# Fitting an antibody to a mixed charged and nonpolar surface

How does an antibody grip a surface where oily side chains lie beside charged ones? Covering nonpolar groups is favorable, but a charge or backbone group stripped of water needs a new partner. This site, formed from a helix, a loop and neighboring strands, poses both problems. It belongs to a putative Se/S carrier protein-like domain-containing protein from Eubacteriales.

Target sequence: MDCLAVYDSGNYTIKMCRHFEKKGYAFEVISLPCKIAHTGCSYCLKFPEEYKDMVVAESKAMNYPVRYLYRVVKGHLKNTYEKIPL

Starting antibody Fv: VH: QVQLVQSGAEVKKPGASVKVSCKASGYIFTGFDMHWVRQAPGQGLEWMGRIKPKDGDTKYAPRLQDRVTMTRDTSTSTVYMELSSLRSEDTAVYYCARVKILSRILGILSFYWGQGTTVTVSS VL: DVVMTQSPLSLPVTLGQPASISCKSSQSLLNSYGNNWLNWFQQRPGQSPRRLIYKEFDDDSGVPDRFSGSGSGTDFTLKISRVEAEDVGVYYCMQSYSDTYTFGQGTRLEIK

All structures and binding outcomes here are computed, not measured. Residues are numbered sequentially along each chain, without an antibody numbering scheme. Each candidate is built from, and compared with, the best design so far, called the reference.

## Heavy-chain p.Val99Ala, light-chain p.Asn36Phe/p.Ser98Asp

In what direction, if any, would these three mutations move predicted binding?

Result: Upward, and all three enter the reference.

The positions lie in the CDR-H3, CDR-L1 and CDR-L3 loops respectively, and none holds a lasting target contact before or after. Elsewhere, the light-chain Asp60 backbone gains a hydrogen bond to target Lys22, while heavy-chain Lys100 loses one to the target Phe27 backbone. The contacts do not readily explain the gain.

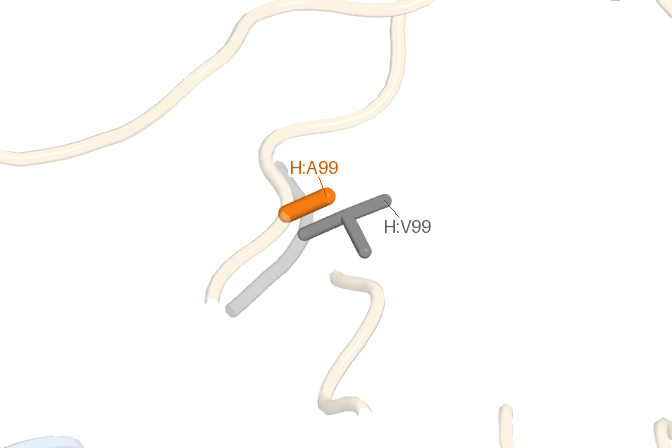
Heavy-chain p.Val99Ala, old side chain gray and new orange; target residues, blue in close-ups, are too distant to appear. Here and below, any dashes link polar atoms that lie close in one sampled model; the discussion ignores those that don't recur across predictions.

## Heavy-chain p.Gly31Asn/p.Lys100Arg/p.Leu106Phe

Were the binder to carry these mutations, how would it fare against the target?

Result: Predicted to be on par with the reference, which stays.

In CDR-H3, Arg100 adds a salt bridge to target Glu28, and Phe106 extends leucine's contact with target Ile14 to Val29 and Tyr43. In CDR-H1, position 31 still only grazes target Ala26, while Ile28 releases target Gly24 and Tyr25. Gains and losses may cancel.

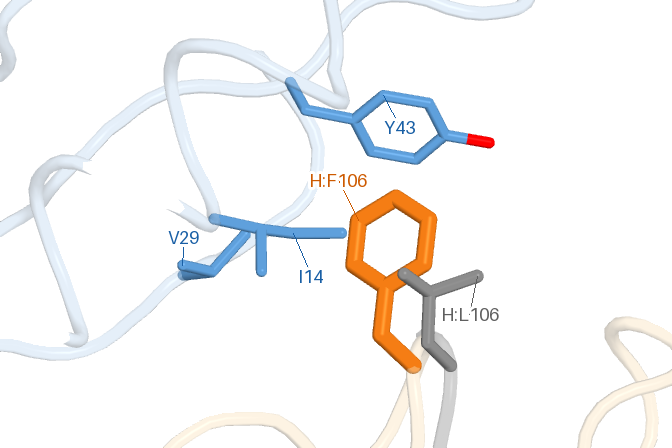
Heavy-chain p.Leu106Phe with target Ile14, Val29 and Tyr43.

## Heavy-chain p.Phe32Leu/p.Arg98Tyr/p.Ser103Phe

Is there any binding benefit from this combination?

Result: None. It is a large predicted liability.

CDR-H1 Phe32 covers target Glu21, Gly24, Tyr25 and Ala26, whereas leucine hardly reaches Ala26. In CDR-H3, Tyr98 forfeits arginine's salt bridge to target Glu21. Phe103 adds target Ile14 and Tyr43 to serine's Val29 contact, apparently too little compensation.

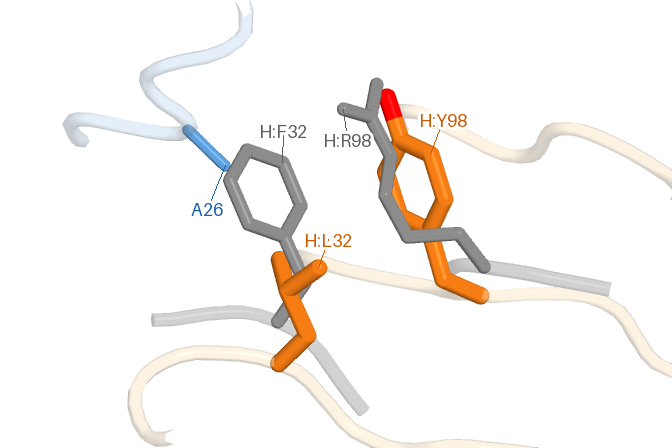
Heavy-chain p.Phe32Leu/p.Arg98Tyr near target Ala26, with the old binder overlaid on the new pose.

## Heavy-chain p.Ile28Ser/p.Ile101Leu/p.Leu102Val

Could these mutations strengthen the binder's hold?

Result: No, they are predicted to weaken it greatly.

The candidate has no reliable modelled placement. In the reference, CDR-H1 Ile28 meets target Gly24 and Tyr25, and CDR-H3 Ile101 skims target Glu28. Heavy-chain Leu102 rests against target Cys17, Arg18 and Glu21 while pairing backbones with Val29. A shorter, beta-branched valine might spoil that fit, though its effect is not isolated.

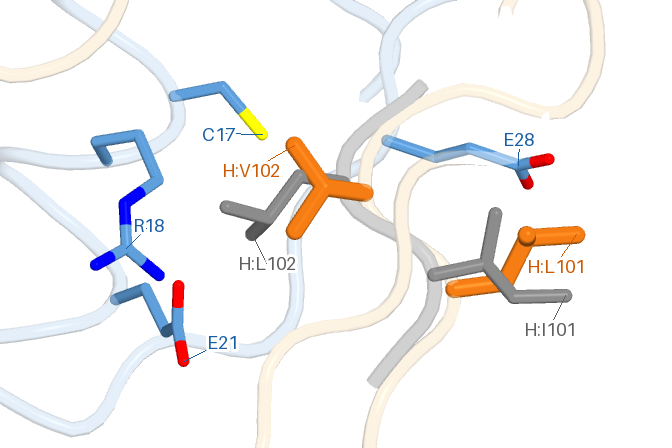
Heavy-chain p.Ile101Leu/p.Leu102Val with target Cys17, Arg18, Glu21 and Glu28.

## Heavy-chain p.Ser110Tyr, light-chain p.Asp60Ile

Is this pair expected to increase affinity?

Result: No; a large decrease is expected.

In the reference, CDR-H3 Ser110 hydrogen-bonds to target Glu21, and the CDR-L2 Asp60 backbone to target Lys22. Tyrosine may be too bulky, and isoleucine removes a negative charge near a basic helix. With no trustworthy pose for the candidate, both explanations remain inferences.

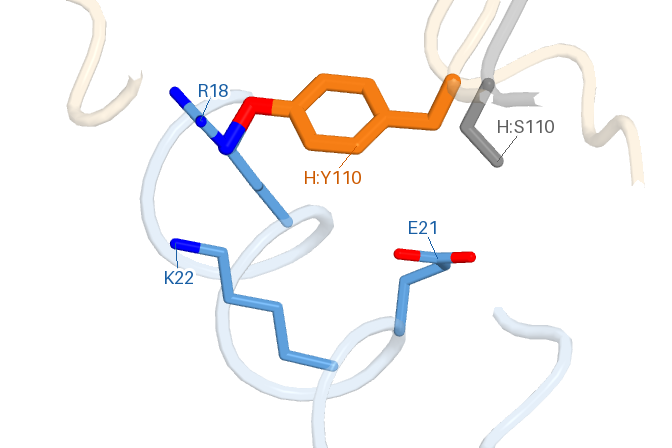
Heavy-chain p.Ser110Tyr with target Arg18, Glu21 and Lys22.

## Heavy-chain p.Lys100Arg, light-chain p.Tyr101Phe

Which way, if at all, would these two mutations move predicted binding?

Result: Downward.

Heavy-chain Arg100 keeps lysine's contact with target Ala26 and adds hydrogen bonds to the target backbone at Ala26 and Phe27, but forms no salt bridge. Position 101 in CDR-L3 has no lasting target contact either way. Its lost hydroxyl may matter within the antibody; the interface offers no clear cause.

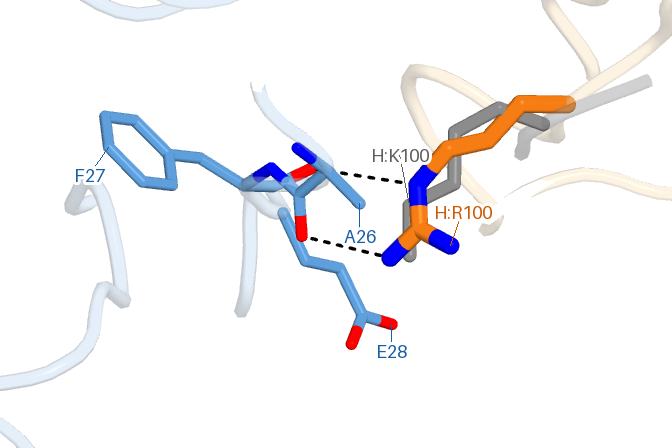
Heavy-chain p.Lys100Arg with target Ala26, Phe27 and Glu28.

## Heavy-chain p.Lys100Arg, light-chain p.Ser96Tyr

Were the binder to carry this pairing, how would it fare?

Result: Predicted to be better than the reference, which it replaces.

Heavy-chain Arg100 forms a salt bridge with target Glu28. Along CDR-H3, Leu102 gains target Ala26, Ser103 hydrogen-bonds to the target Val29 backbone, and Leu106 reaches target Tyr43, while CDR-H1 Ile28 lets go. CDR-L3 position 96 makes no steady target contact before or after. Since arginine brings no gain with its earlier partners, light-chain Tyr96 may help indirectly.

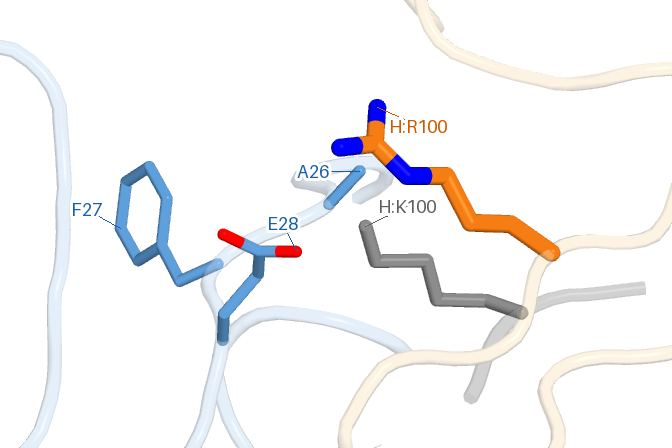
Heavy-chain p.Lys100Arg beside target Ala26, Phe27 and Glu28.

## Heavy-chain p.Arg98Tyr/p.Arg100Ser

Any binding benefit from replacing both CDR-H3 arginines?

Result: None. It is a predicted liability.

Heavy-chain Ser100 loses the salt bridge to target Glu28 and most contact with Ala26. Heavy-chain Arg98 by now only brushes target Glu21 and Gly24, and tyrosine loses even that. Position 100 therefore seems the likelier source of harm.

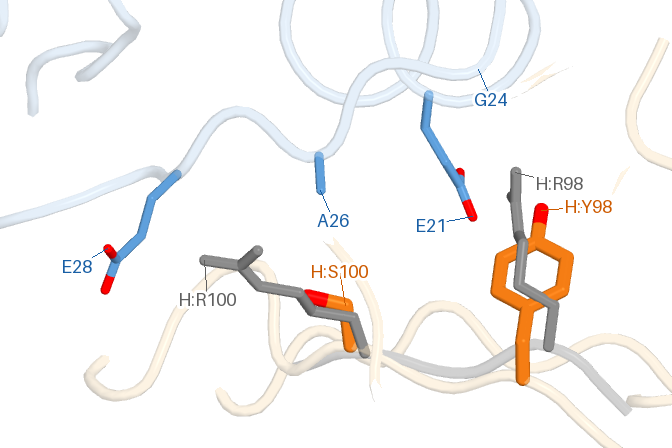
Heavy-chain p.Arg98Tyr/p.Arg100Ser with target Glu21, Gly24, Ala26 and Glu28.

## Heavy-chain p.Gly31Asn/p.Ile105Val

Are these mutations expected to increase affinity?

Result: Yes, an increase is expected, and both are carried forward.

CDR-H3 Val105, one carbon smaller than isoleucine, keeps target Ile30 and Tyr43 but drops Ser31. Heavy-chain Asn31, like glycine, only grazes target Ala26. Valine may fit the nonpolar patch more comfortably, but no new contact explains the gain, and neither mutation is tested alone.

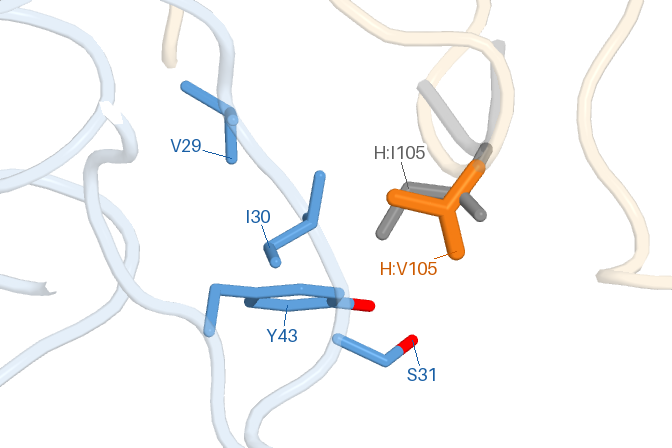
Heavy-chain p.Ile105Val with target Val29, Ile30, Ser31 and Tyr43.

## Heavy-chain p.Gly26Met/p.Leu106Thr/p.Phe111Arg

In what direction, if any, would this trio move predicted binding?

Result: Sharply downward.

No dependable complex emerges. In the reference, heavy-chain Leu106 covers target Ile14, Val29 and Tyr43, a patch that small, polar threonine probably suits poorly. CDR-H1 Gly26 and CDR-H3 Phe111 scarcely meet the target, but added bulk or charge there could distort their loops.

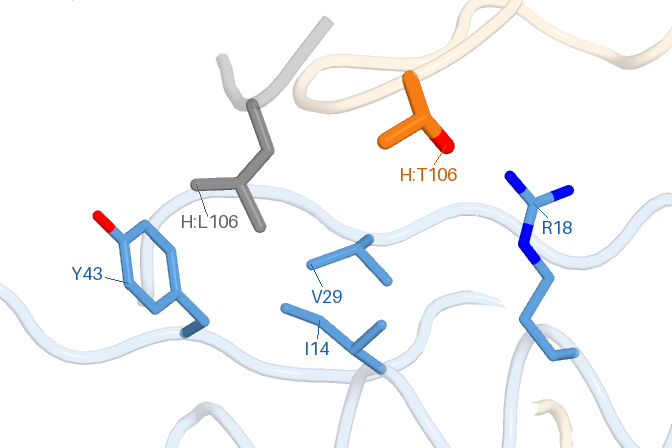
Heavy-chain p.Leu106Thr overlaid on the earlier design's pose, with target Ile14, Arg18, Val29 and Tyr43.

## Heavy-chain p.Asn31Ile/p.Leu106Met, light-chain p.Tyr33Thr

How would a binder carrying these mutations fare?

Result: Expected to be far worse than the reference.

Heavy-chain Ile31 makes fuller contact with target Ala26, but heavy-chain Met106 loses target Val29 while keeping Ile14 and Tyr43. CDR-L1 Thr33 gives up tyrosine's glancing contact with target Ser31. Such modest shifts do not fully explain so large a drop.

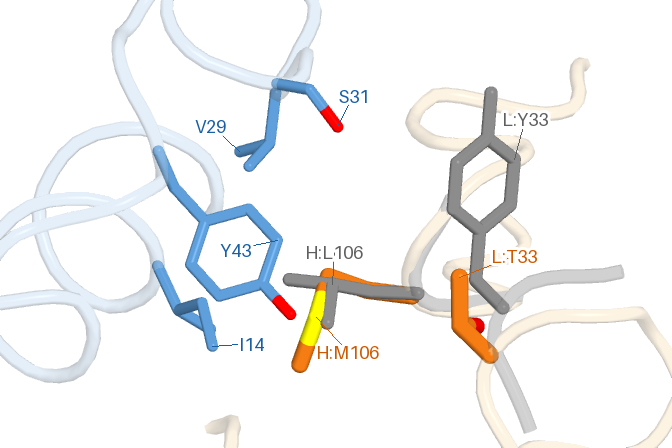
Heavy-chain p.Leu106Met and light-chain p.Tyr33Thr with target Ile14, Val29, Ser31 and Tyr43.

## Heavy-chain p.Asn31Gly/p.Val105Ile, light-chain p.Tyr96Ala

Were the binder to combine these two reversions with the alanine, how would it fare?

Result: Predicted to be much worse than the reference.

Heavy-chain Ile105 regains target Ser31, and CDR-H1 recovers earlier contacts. However, CDR-H3 loses its salt bridge to target Glu28, its Leu102 contact with target Ala26, and its Ser103 bond to target Val29. The previous reference makes all three and differs only at light-chain 96, suggesting that tyrosine there supports this loop arrangement.

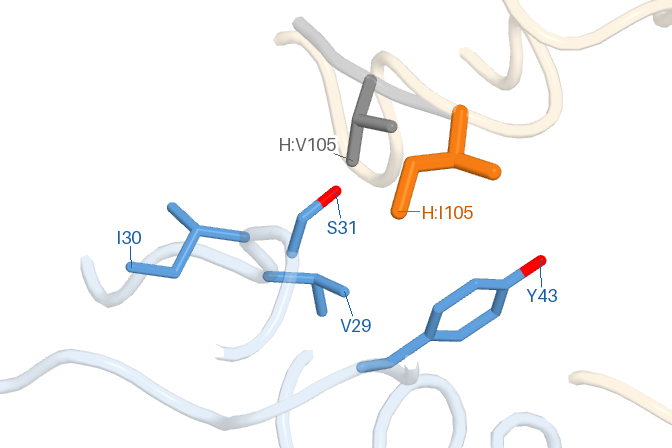
Heavy-chain p.Val105Ile with target Val29, Ile30, Ser31 and Tyr43.

## Heavy-chain p.Phe32Tyr, light-chain p.Asp58Tyr

Any binding benefit from two new tyrosines?

Result: No predicted benefit, no harm. Neither is kept.

Heavy-chain Tyr32 stays on target Ala26 and trades packing against Gly24 and Tyr25 for a hydrogen bond to the latter's backbone. CDR-L2 Tyr58 lies against target Arg18, replacing aspartate's salt bridge. Aromatic rings often pair well with arginine, so these may be even exchanges.

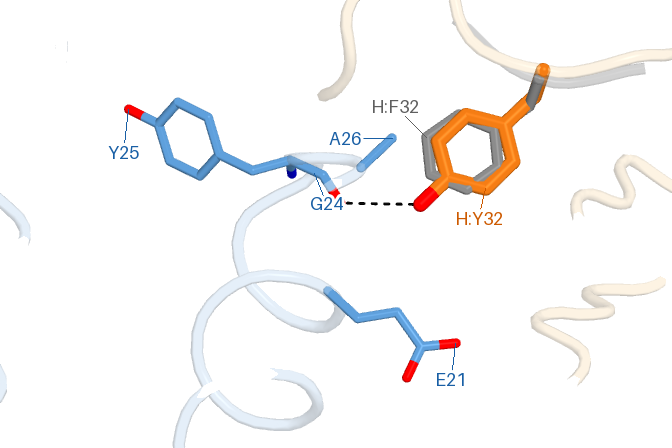
Heavy-chain p.Phe32Tyr with target Glu21, Gly24, Tyr25 and Ala26.

## Heavy-chain p.Arg100Leu/p.Val105Ile, light-chain p.Tyr96Ser

Could this combination boost predicted binding?

Result: No, it is predicted to reduce binding steeply.

Heavy-chain Leu100 still meets target Ala26 but has no charge to offer Glu28, which pairs with heavy-chain Arg104 instead. Heavy-chain Ile105 regains target Ser31, while heavy-chain Leu102, Ile108 and Leu109 each lose a contact. Light-chain Ser96 stays off the target, but losing tyrosine there again accompanies rearranged CDR-H3 contacts and may contribute.

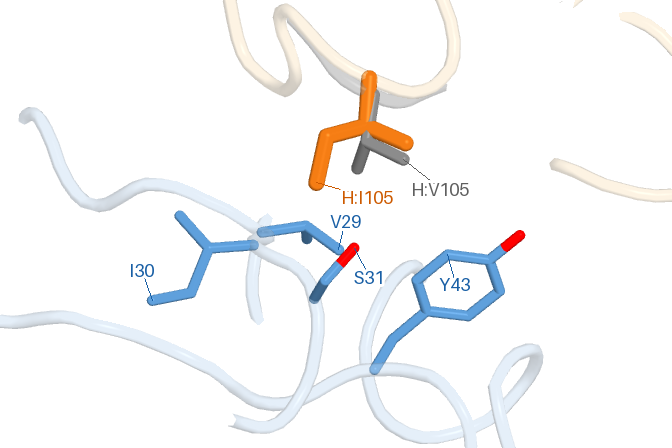
Heavy-chain p.Val105Ile beside target Val29, Ile30, Ser31 and Tyr43.

## Heavy-chain p.Phe32Tyr/p.Leu109Gln

Is this pair expected to raise affinity?

Result: No; little change is expected, and the reference stays.

Heavy-chain Tyr32 again bonds to the target Tyr25 backbone. CDR-H3 Gln109 loses leucine's backbone hydrogen bond to target Arg18. New contacts elsewhere, including a salt bridge from heavy-chain Arg98 to target Glu21, may compensate.

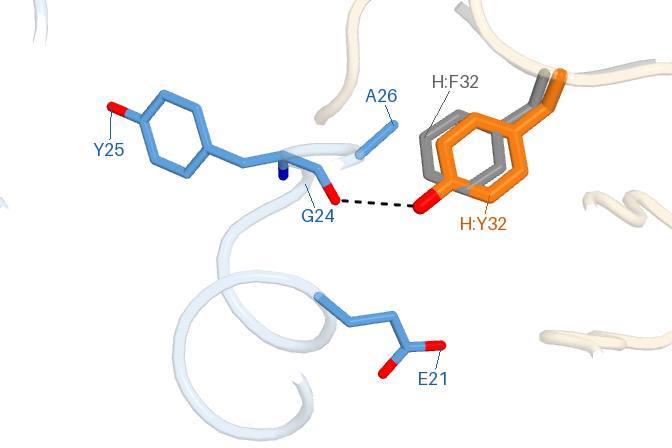
Heavy-chain p.Phe32Tyr beside target Glu21, Gly24, Tyr25 and Ala26.

## Heavy-chain p.Ile108Val, light-chain p.Asp58Tyr

Which way, if at all, would these mutations move predicted binding?

Result: Downward.

CDR-H3 Ile108 sits against target Ile14 and Val29, whereas valine merely skims Arg18. Light-chain Tyr58 exchanges a salt bridge for contact with target Ile14, Lys15 and Arg18. Because that tyrosine is tolerated in an earlier pairing, shortening heavy-chain 108 is the likelier cause.

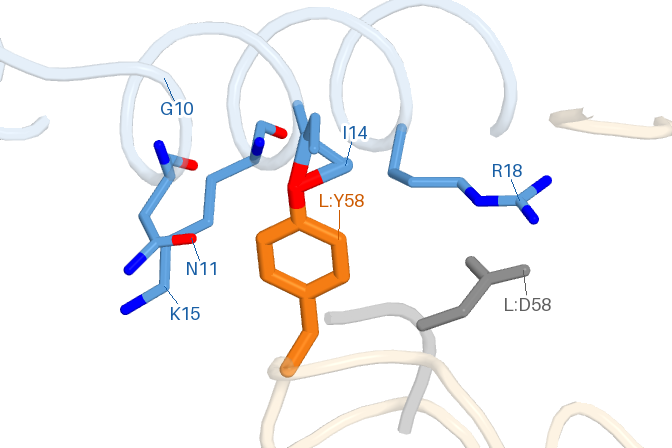
Light-chain p.Asp58Tyr near target Ile14, Lys15 and Arg18, with the old binder overlaid on the new pose.

## Heavy-chain p.Leu106Tyr/p.Ile108Asp/p.Ser110Lys

Were CDR-H3 to carry these mutations, how would the binder fare?

Result: Predicted to be far worse than the reference.

The candidate's placement is uncertain. In the reference, heavy-chain Leu106 and Ile108 share target Ile14 and Val29, where burying aspartate would probably be costly and tyrosine might crowd. Heavy-chain Lys110 complements target Glu21 in charge, yet may not fit where serine does.

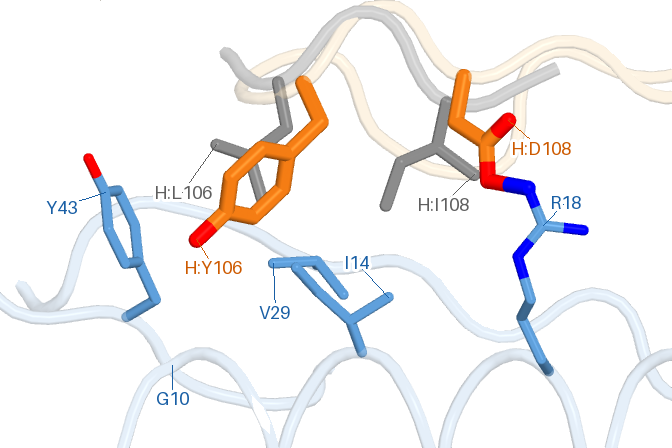
Heavy-chain p.Leu106Tyr/p.Ile108Asp with target Ile14, Arg18, Val29 and Tyr43.

## Heavy-chain p.Leu102Lys/p.Leu106Tyr, light-chain p.Tyr33Arg

Any binding benefit from this set?

Result: None. It is a severe predicted liability.

Again no credible pose emerges. Heavy-chain Lys102 puts charge where leucine nestles against target Cys17, Glu21 and Ala26, and heavy-chain Tyr106 brings a hydroxyl to the nonpolar patch. Light-chain Arg33 replaces a ring at the interface's edge. Any of these could contribute.

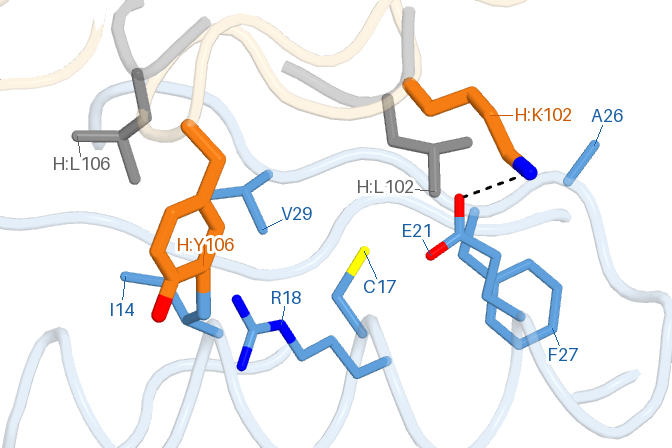
Heavy-chain p.Leu102Lys/p.Leu106Tyr with target Ile14, Cys17, Glu21, Ala26 and Val29.

## The final design and what the target wants

The best design carries heavy-chain p.Gly31Asn/p.Val99Ala/p.Lys100Arg/p.Ile105Val and light-chain p.Asn36Phe/p.Ser96Tyr/p.Ser98Asp. Its interface is confidently modelled, and it is predicted to bind far better than the starting antibody.

Final sequence: VH: QVQLVQSGAEVKKPGASVKVSCKASGYIFTNFDMHWVRQAPGQGLEWMGRIKPKDGDTKYAPRLQDRVTMTRDTSTSTVYMELSSLRSEDTAVYYCARARILSRVLGILSFYWGQGTTVTVSS VL: DVVMTQSPLSLPVTLGQPASISCKSSQSLLNSYGNFWLNWFQQRPGQSPRRLIYKEFDDDSGVPDRFSGSGSGTDFTLKISRVEAEDVGVYYCMQYYDDTYTFGQGTRLEIK

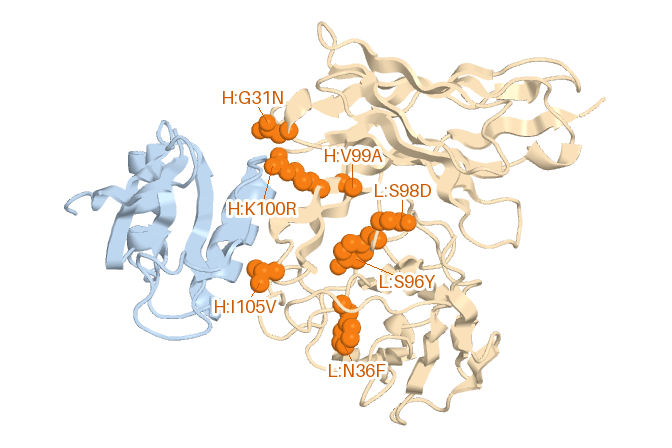
The whole final complex, target pale blue and binder pale orange, with side chains that differ from the start as orange spheres.

The predictions favor a nonpolar CDR-H3 core. Heavy-chain Leu102 lies against the target helix and pairs backbones with target Val29, while heavy-chain Val105, Leu106 and Ile108 together cover target Ile14, Val29, Ile30 and Tyr43.

Around that core, they favor matched polar partners: heavy-chain Arg100 for target Glu28, heavy-chain Ser103 for the target Val29 backbone, and small heavy-chain Ser110 with light-chain framework Arg51 for target Glu21. Light-chain Asp58 pairs with target Arg18, though that salt bridge appears replaceable. An aromatic ring at heavy-chain 32 suits the target loop around Ala26, and light-chain Tyr96 seems to help without a direct contact.

The predictions argue against charged or small polar residues in the core, shorter side chains at heavy-chain 102 or 108, bulk at heavy-chain 110, and losing the arginine at heavy-chain 100. Because every candidate combines mutations, each of these preferences is an inference.